Student: The target is a bacterial CdiA-CT RNase A domain-containing protein from Clostridia: MVDLFADVPEGITLNTLQTIRRNLDQVGLYGGHTLRKHTDIQILALKSRLTKEDIRYATSYWDVEVANAVVSGIMRQFFDSSIAAWLKYKGSDWISLIGQFPQTVGYGFRKGEEKLEENLRKACLVLIKDADADWGFRILTSYPMFEGQERRRG

The starting design is a 67-residue minibinder: MRELELKPTDPNDKAIAIFYKKDDTTVDELLEFAKFVAGTPDPPIKFPRDEYGRLKYRVGGYFVFIA

This is the structural model for those sequences.
Amino acid sequence: MVDLFADVPEGITLNTLQTIRRNLDQVGLYGGHTLRKHTDIQILALKSRLTKEDIRYATSYWDVEVANAVVSGIMRQFFDSSIAAWLKYKGSDWISLIGQFPQTVGYGFRKGEEKLEENLRKACLVLIKDADADWGFRILTSYPMFEGQERRRG
Amino acid sequence: MRELELKPTDPNDKAIAIFYKKDDTTVDELLEFAKFVAGTPDPPIKFPRDEYGRLKYRVGGYFVFIA
């Protein structure tokens, strides 16, 4: 059995992890332009994506402040358990994190349905390791989710 | 690519993490990583595959699904 952590350089130290943890709101802001791709998107643009792309859902955050709050909330929720472990593990370049919120975070459509859903309370945050980023990782994408969207049946 | 999904055993905890691993990562390697995340030395408990055909285990406070 290969020790998955035996050869990992200490590129992410305990001190570095603590620094990231204290600055999680700032880490979310570094993903700002990426987050705008899923923020305040016009209804017709969402419908257009469903027609032109091979995707089952198209969603948008209400605005950039909601997007930033959701990203920061997910990072705080997962940092000590999943993000820290992921940052120390050299065999995985990205991670998906799904959180649930007490208020709606965005809106969207399922492919083939005309009804706009405005009650989305789940969101996905995808982080990717990036040696050139200030924290050694960056936000790859983030978007509100439909209930059950993480399951791929159908 | 292999997916390793950790879902809390508490049904009220909706926090799901999904790790993406190379295709040649073995089930044993994935389960050792899951033990590391869960903070437990205990052996995984194996269950029948889920309704999507994924391998299913319990590791500490998580159900663990491998695709």
């Amino acid at each position: 059995m290969v020790d998955l952590f035996a050869d990992v350089p200490e590129g992410i130290t305990l001190n570095t992890l603590q620094t990231i943890r204290r600055n999680l709101d700032q880490v979310g802001l570094y993903g700002g332009h990426t987050l705008r791709k899923h923020t305040d998107i016009q209804i017709l643009a969402l419908k257009s994506r469903l027609t032109k792309e091979d995707i089952r859902y198209a969603t948008s955050y209400w605005d950039v402040e909601v997007a930033n709050a959701v990203v920061s909330g997910i990072m705080r929720q997962f940092f000590d358990s999943s993000i820290a472990a992921w940052l120390k593990y050299k065999g995985s370049d990205w991670i998906s994190l799904i959180g649930q919120f007490p208020q709606t975070v965005g809106y969207g459509f399922r492919k083939g349905e005309e009804k706009l859903e405005e009650n989305l309370r789940k969101a996905c945050l995808v982080l990717i390791k990036d040696a050139d980023a200030d924290w050694g990782f960056r936000i790859l994408t983030s978007y509100p989710m439909f209930e059950g969207q993480e399951r791929r049946r159908g | 690519m292999r997916e390793l999904e950790l879902k809390p055993t508490d049904p009220n905890d909706k926090a799901i993490a999904i790790f993406y691993k190379k295709d040649d990562t073995t089930v044993d390697e994935l389960l050792e990583f899951a033990k590391f995340v869960a903070g437990t030395p205990d052996p995984p408990i194996k269950f029948p595959r889920d309704e999507y055909g994924r391998l299913k285990y319990r590791v500490g406070g998580y159900f663990v699904f491998i695709a």

How does it sit on the target?

Tutor: Its second strand pairs with a target strand, binder I16 and I18 making backbone hydrogen bonds to target I98 and S96. From its first helix, F33 and F36 rest against a patch formed by target F5, A85 and Y89. All structures and binding changes here are computed predictions, unconfirmed by measurement.

Student: Is the first step, I18V, likely to make the binder stickier?

Tutor: No, likely less sticky. Binder I18 bonds to target S96 through its backbone, which valine could also do, yet the variant has no reliable placement. The contacts don't explain the loss.

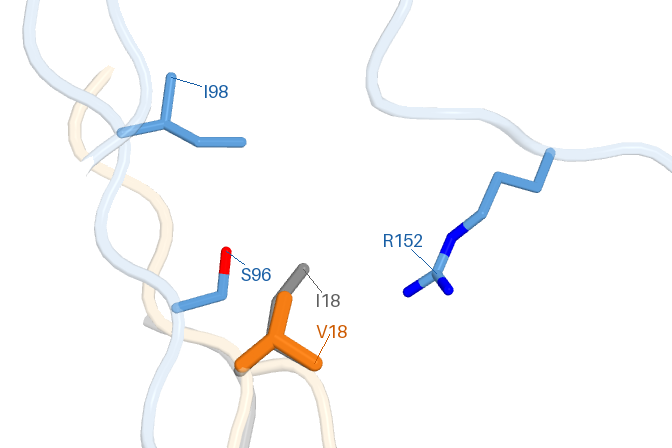
I18V, with the old side chain gray, the new one orange, and target S96, I98 and R152 blue. Each close-up shows one of several predicted models, with close polar atoms joined by dashes; a bond that most other predictions lack is treated as absent in the text.

Student: How would you classify F19Y: enhancing, neutral or detrimental?

Tutor: Detrimental, by prediction. Binder F19 nestles against target S82, W86 and I95, while tyrosine leaves the docking uncertain. This largely greasy site may not accommodate a hydroxyl.

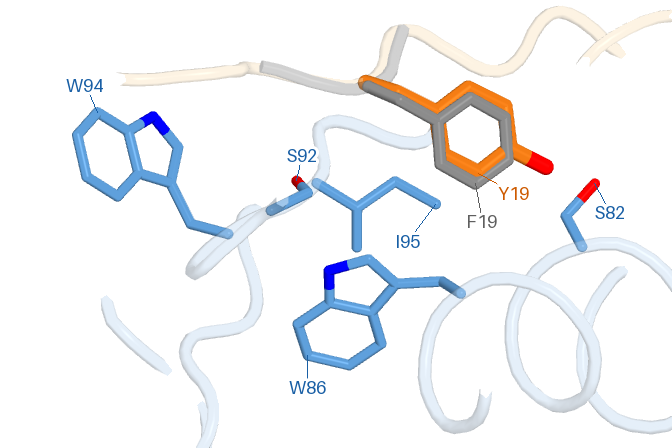
F19Y beside target S82, W86 and I95.

Student: Is Y20A worth pursuing?

Tutor: No, it is predicted to bind far worse. Binder Y20 lies along target W94, I95 and S96 and hydrogen-bonds to S96. Alanine gives no dependable pose, plausibly because both ring and polar group are gone.

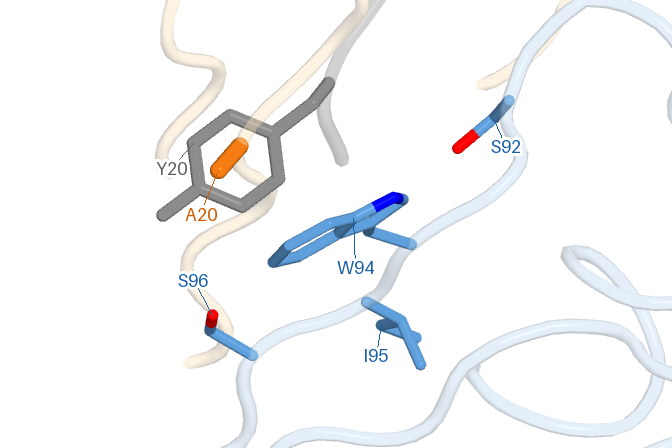
Y20A beside target W94, I95 and S96.

Student: Would M1V compromise the binder's hold?

Tutor: Yes, it likely would. Binder M1, in a loop, leans on target W94, and the valine variant cannot be placed with confidence. A short, branched side chain may not reach that ring.

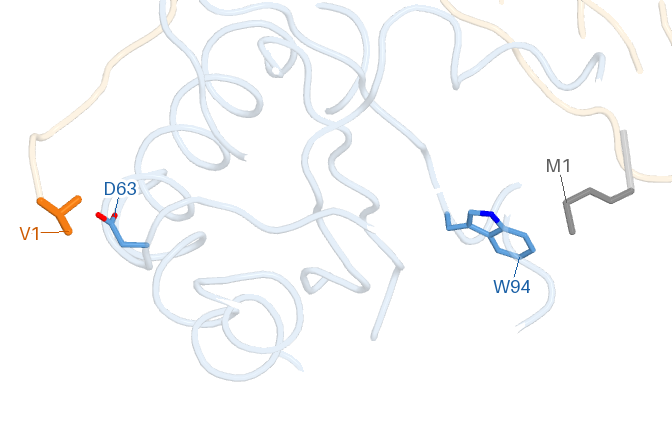
M1V overlaid on the earlier pose, with target D63 and W94.

Student: Is M1L likely to be stickier?

Tutor: No, likely far less sticky, with no clear pose. Leucine is hydrophobic too, so the contact with target W94 may depend on methionine's slender, flexible shape.

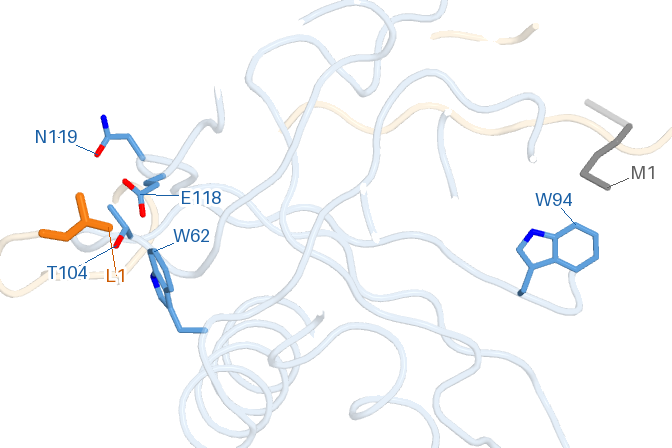
M1L overlaid on the earlier pose, with target residues including W62 and W94.

Student: How does A17S classify?

Tutor: Predicted neutral, so the starting design remains the current lead. This binder strand position trades packing against target F78 for a hydrogen bond to target S82, perhaps an even exchange.

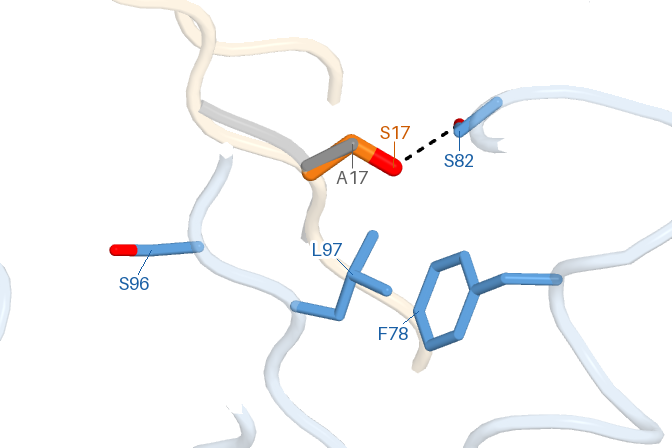
A17S beside target F78 and S82.

Student: Is F19K worth pursuing for binding?

Tutor: No, it is expected to bind far worse, and no convincing pose emerges. Lysine would put a charge where the ring meets target W86 and I95, probably with little water to stabilize it.

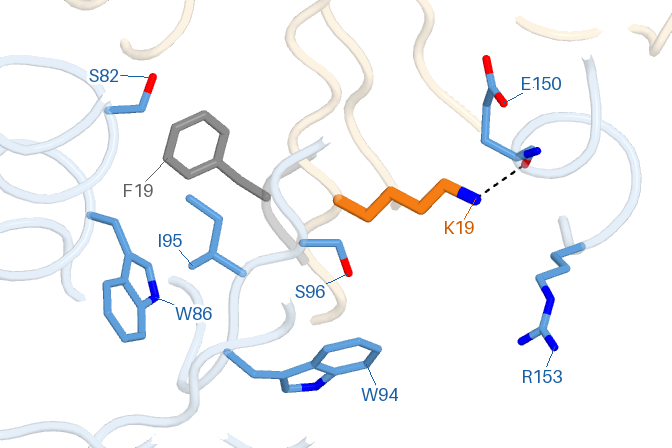
F19K beside target S82, W86 and I95.

Student: Would Y52D loosen the hold?

Tutor: Unlikely; it probably stays about the same, and the mutation is not kept. Binder loop residue Y52 lies against target R151 and R153. Aspartate instead forms a salt bridge with R151, as does binder E51, apparently just offsetting the lost packing.

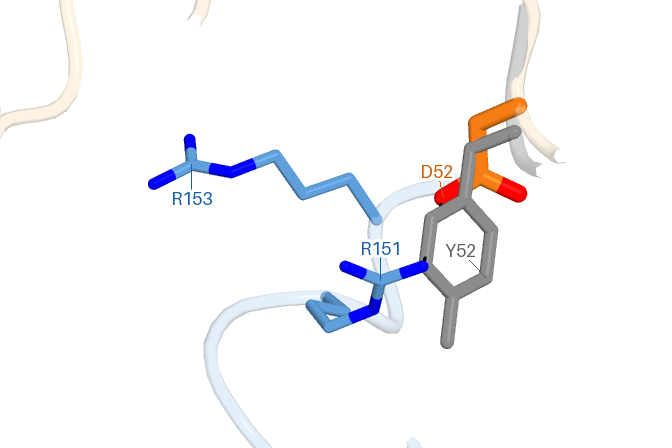
Y52D beside target R151 and R153.

Student: Should I16R make the binder stickier?

Tutor: No, likely much less sticky. Binder I16 both pairs with and packs against target I98, whereas the variant's position is unresolved. A long, charged side chain may suit that nonpolar neighbor poorly.

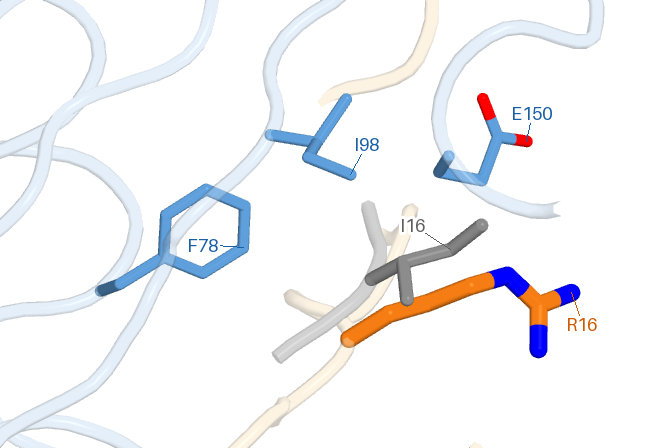
I16R with target F78, I98 and E150.

Student: Is F33Y enhancing, neutral or detrimental?

Tutor: Detrimental, as modelled. Binder F33 touches target F5 and Y89, and tyrosine yields no trustworthy arrangement. Burying a hydroxyl among those rings may be costly.

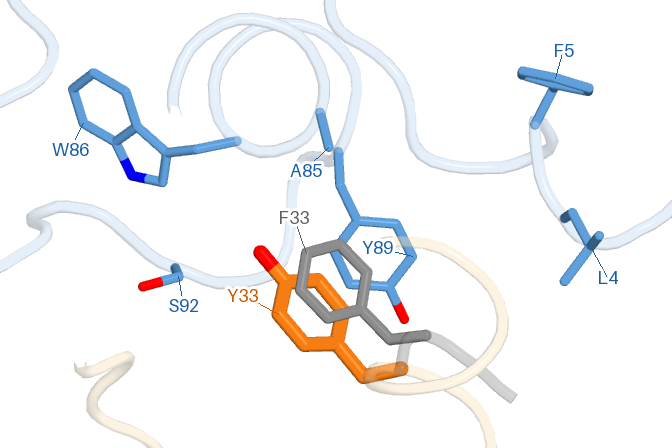
F33Y beside target F5, A85 and Y89.

Student: Is the E3L variant worth following up?

Tutor: No, it is predicted to bind worse, and its docking is uncertain. Binder E3, on the first strand, has no lasting target contact in the current lead, so the contacts offer no explanation.

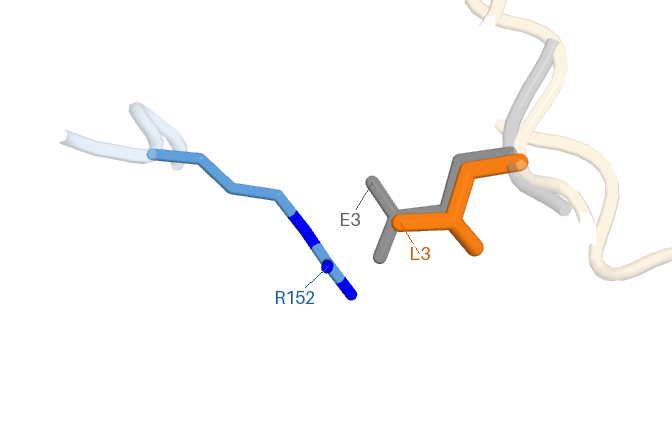
E3L with target R152.

Student: Would F33K compromise the hold?

Tutor: Yes, likely severely, leaving no reliable pose. As with tyrosine, the patch at target F5 and Y89 seems to resist polarity, and lysine also gives up the ring.

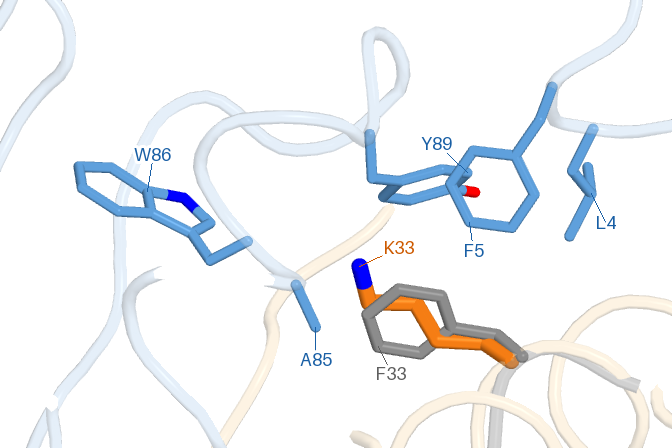
F33K overlaid on the earlier pose, with target F5, A85 and Y89.

Student: Is F19E likely to add stickiness?

Tutor: No, it is likely far less sticky, with no settled placement. Either charge fares worse than tyrosine, suggesting that target W86 and I95 prefer a nonpolar ring beside them.

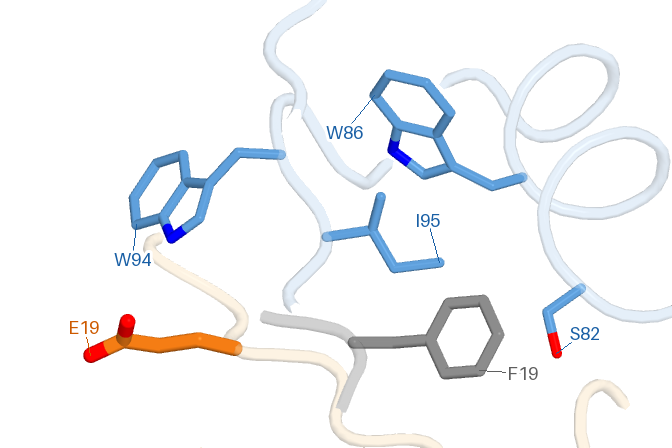
F19E overlaid on the earlier pose, with target S82, W86 and I95.

Student: How would you classify G39K?

Tutor: Enhancing, by prediction, and it becomes the current lead. The binder's loop glycine has no persistent target contact, while lysine just grazes target D80. Opposite charges may help, though so light a contact is thin evidence.

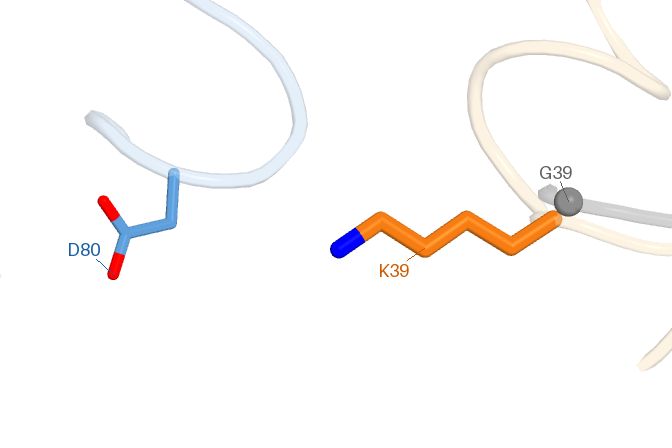
G39K beside target D80.

Student: With G39K in place, is Y20M worth pursuing?

Tutor: No, its computed binding is far worse, and its pose is unclear. Methionine offers greasy bulk, but probably cannot replace a flat ring against target W94 and I95 or the hydrogen bond to target S96.

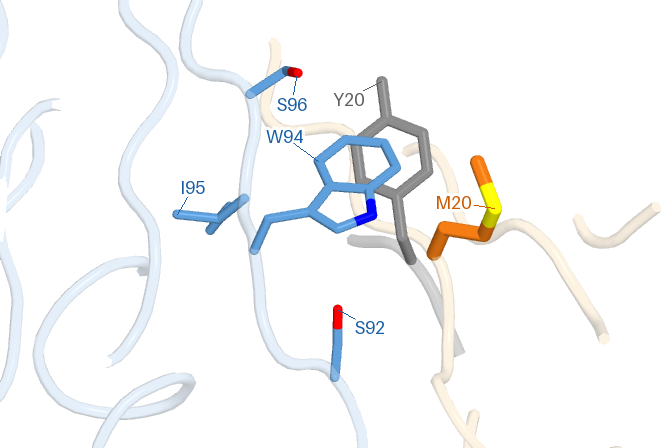
Y20M beside target W94, I95 and S96.

Student: Would K21Y weaken the current lead's hold?

Tutor: Unlikely; the hold would probably tighten greatly, so it joins G39K in the current lead. Binder K21, on the second strand, rests against target Y89 and S92. Tyrosine keeps both and adds target G91, so its broad ring may cover that loop better.

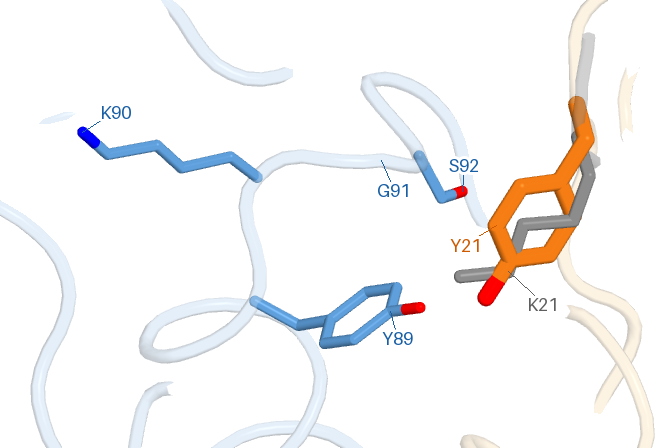
K21Y beside target Y89, K90, G91 and S92.

Student: Is Y20H likely to make that design stickier?

Tutor: Yes, likely stickier, and it is kept. Histidine retains tyrosine's backbone hydrogen bonds to target S92 and W94, its packing on W94 and I95, and its hydrogen bond to S96, though not the packing there. Binder K22 gains hydrogen bonds to the backbone of target K90 and G91 and rests on G91. Meanwhile, binder M1 leaves target W94, and binder Y21 leaves target G91 and S92. A smaller polar ring may let the strand settle differently against the target loop.

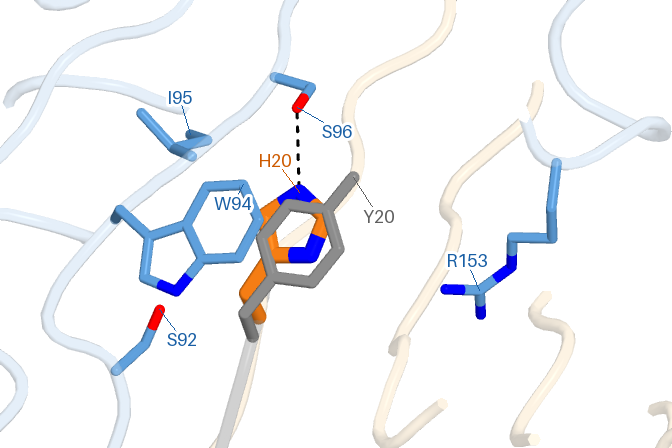
Y20H beside target S92, W94, I95 and S96.

Student: Which design is best overall?

Tutor: G39K+K21Y+Y20H, predicted to bind far better than the start, with a confidently modelled interface: MRELELKPTDPNDKAIAIFHYKDDTTVDELLEFAKFVAKTPDPPIKFPRDEYGRLKYRVGGYFVFIA

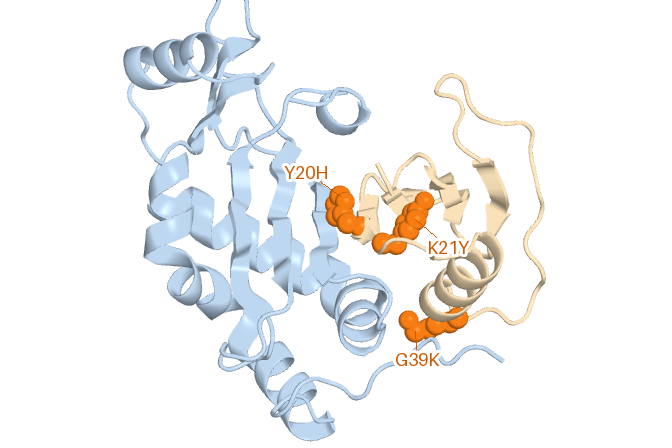
The final complex, with the target pale blue, the binder pale orange and the changed side chains as orange spheres.

Student: So what does this target want from a binder?

Tutor: The predictions favor a strand that pairs with target I98, S96 and W94 through binder positions 16, 18 and 20. They favor isoleucine at 16 and 18, and at 20 a ring that can hydrogen-bond, with histidine ahead of tyrosine once Y21 is present. Phenylalanine is preferred at binder 19, against target W86 and I95, and at binder 33, against target Y89. Tyrosine at binder 21 helps, as does lysine at 39, which ends up hydrogen-bonded to the backbone of target D80.

On the binder, they disfavor hydroxyls or charges at 19 and 33, arginine at 16, valine at 18, and alanine or methionine at 20. Branched replacements for M1 and leucine at 3 also fare poorly in the starting design, while trading packing for polar contacts at 17 or 52 brings no predicted gain.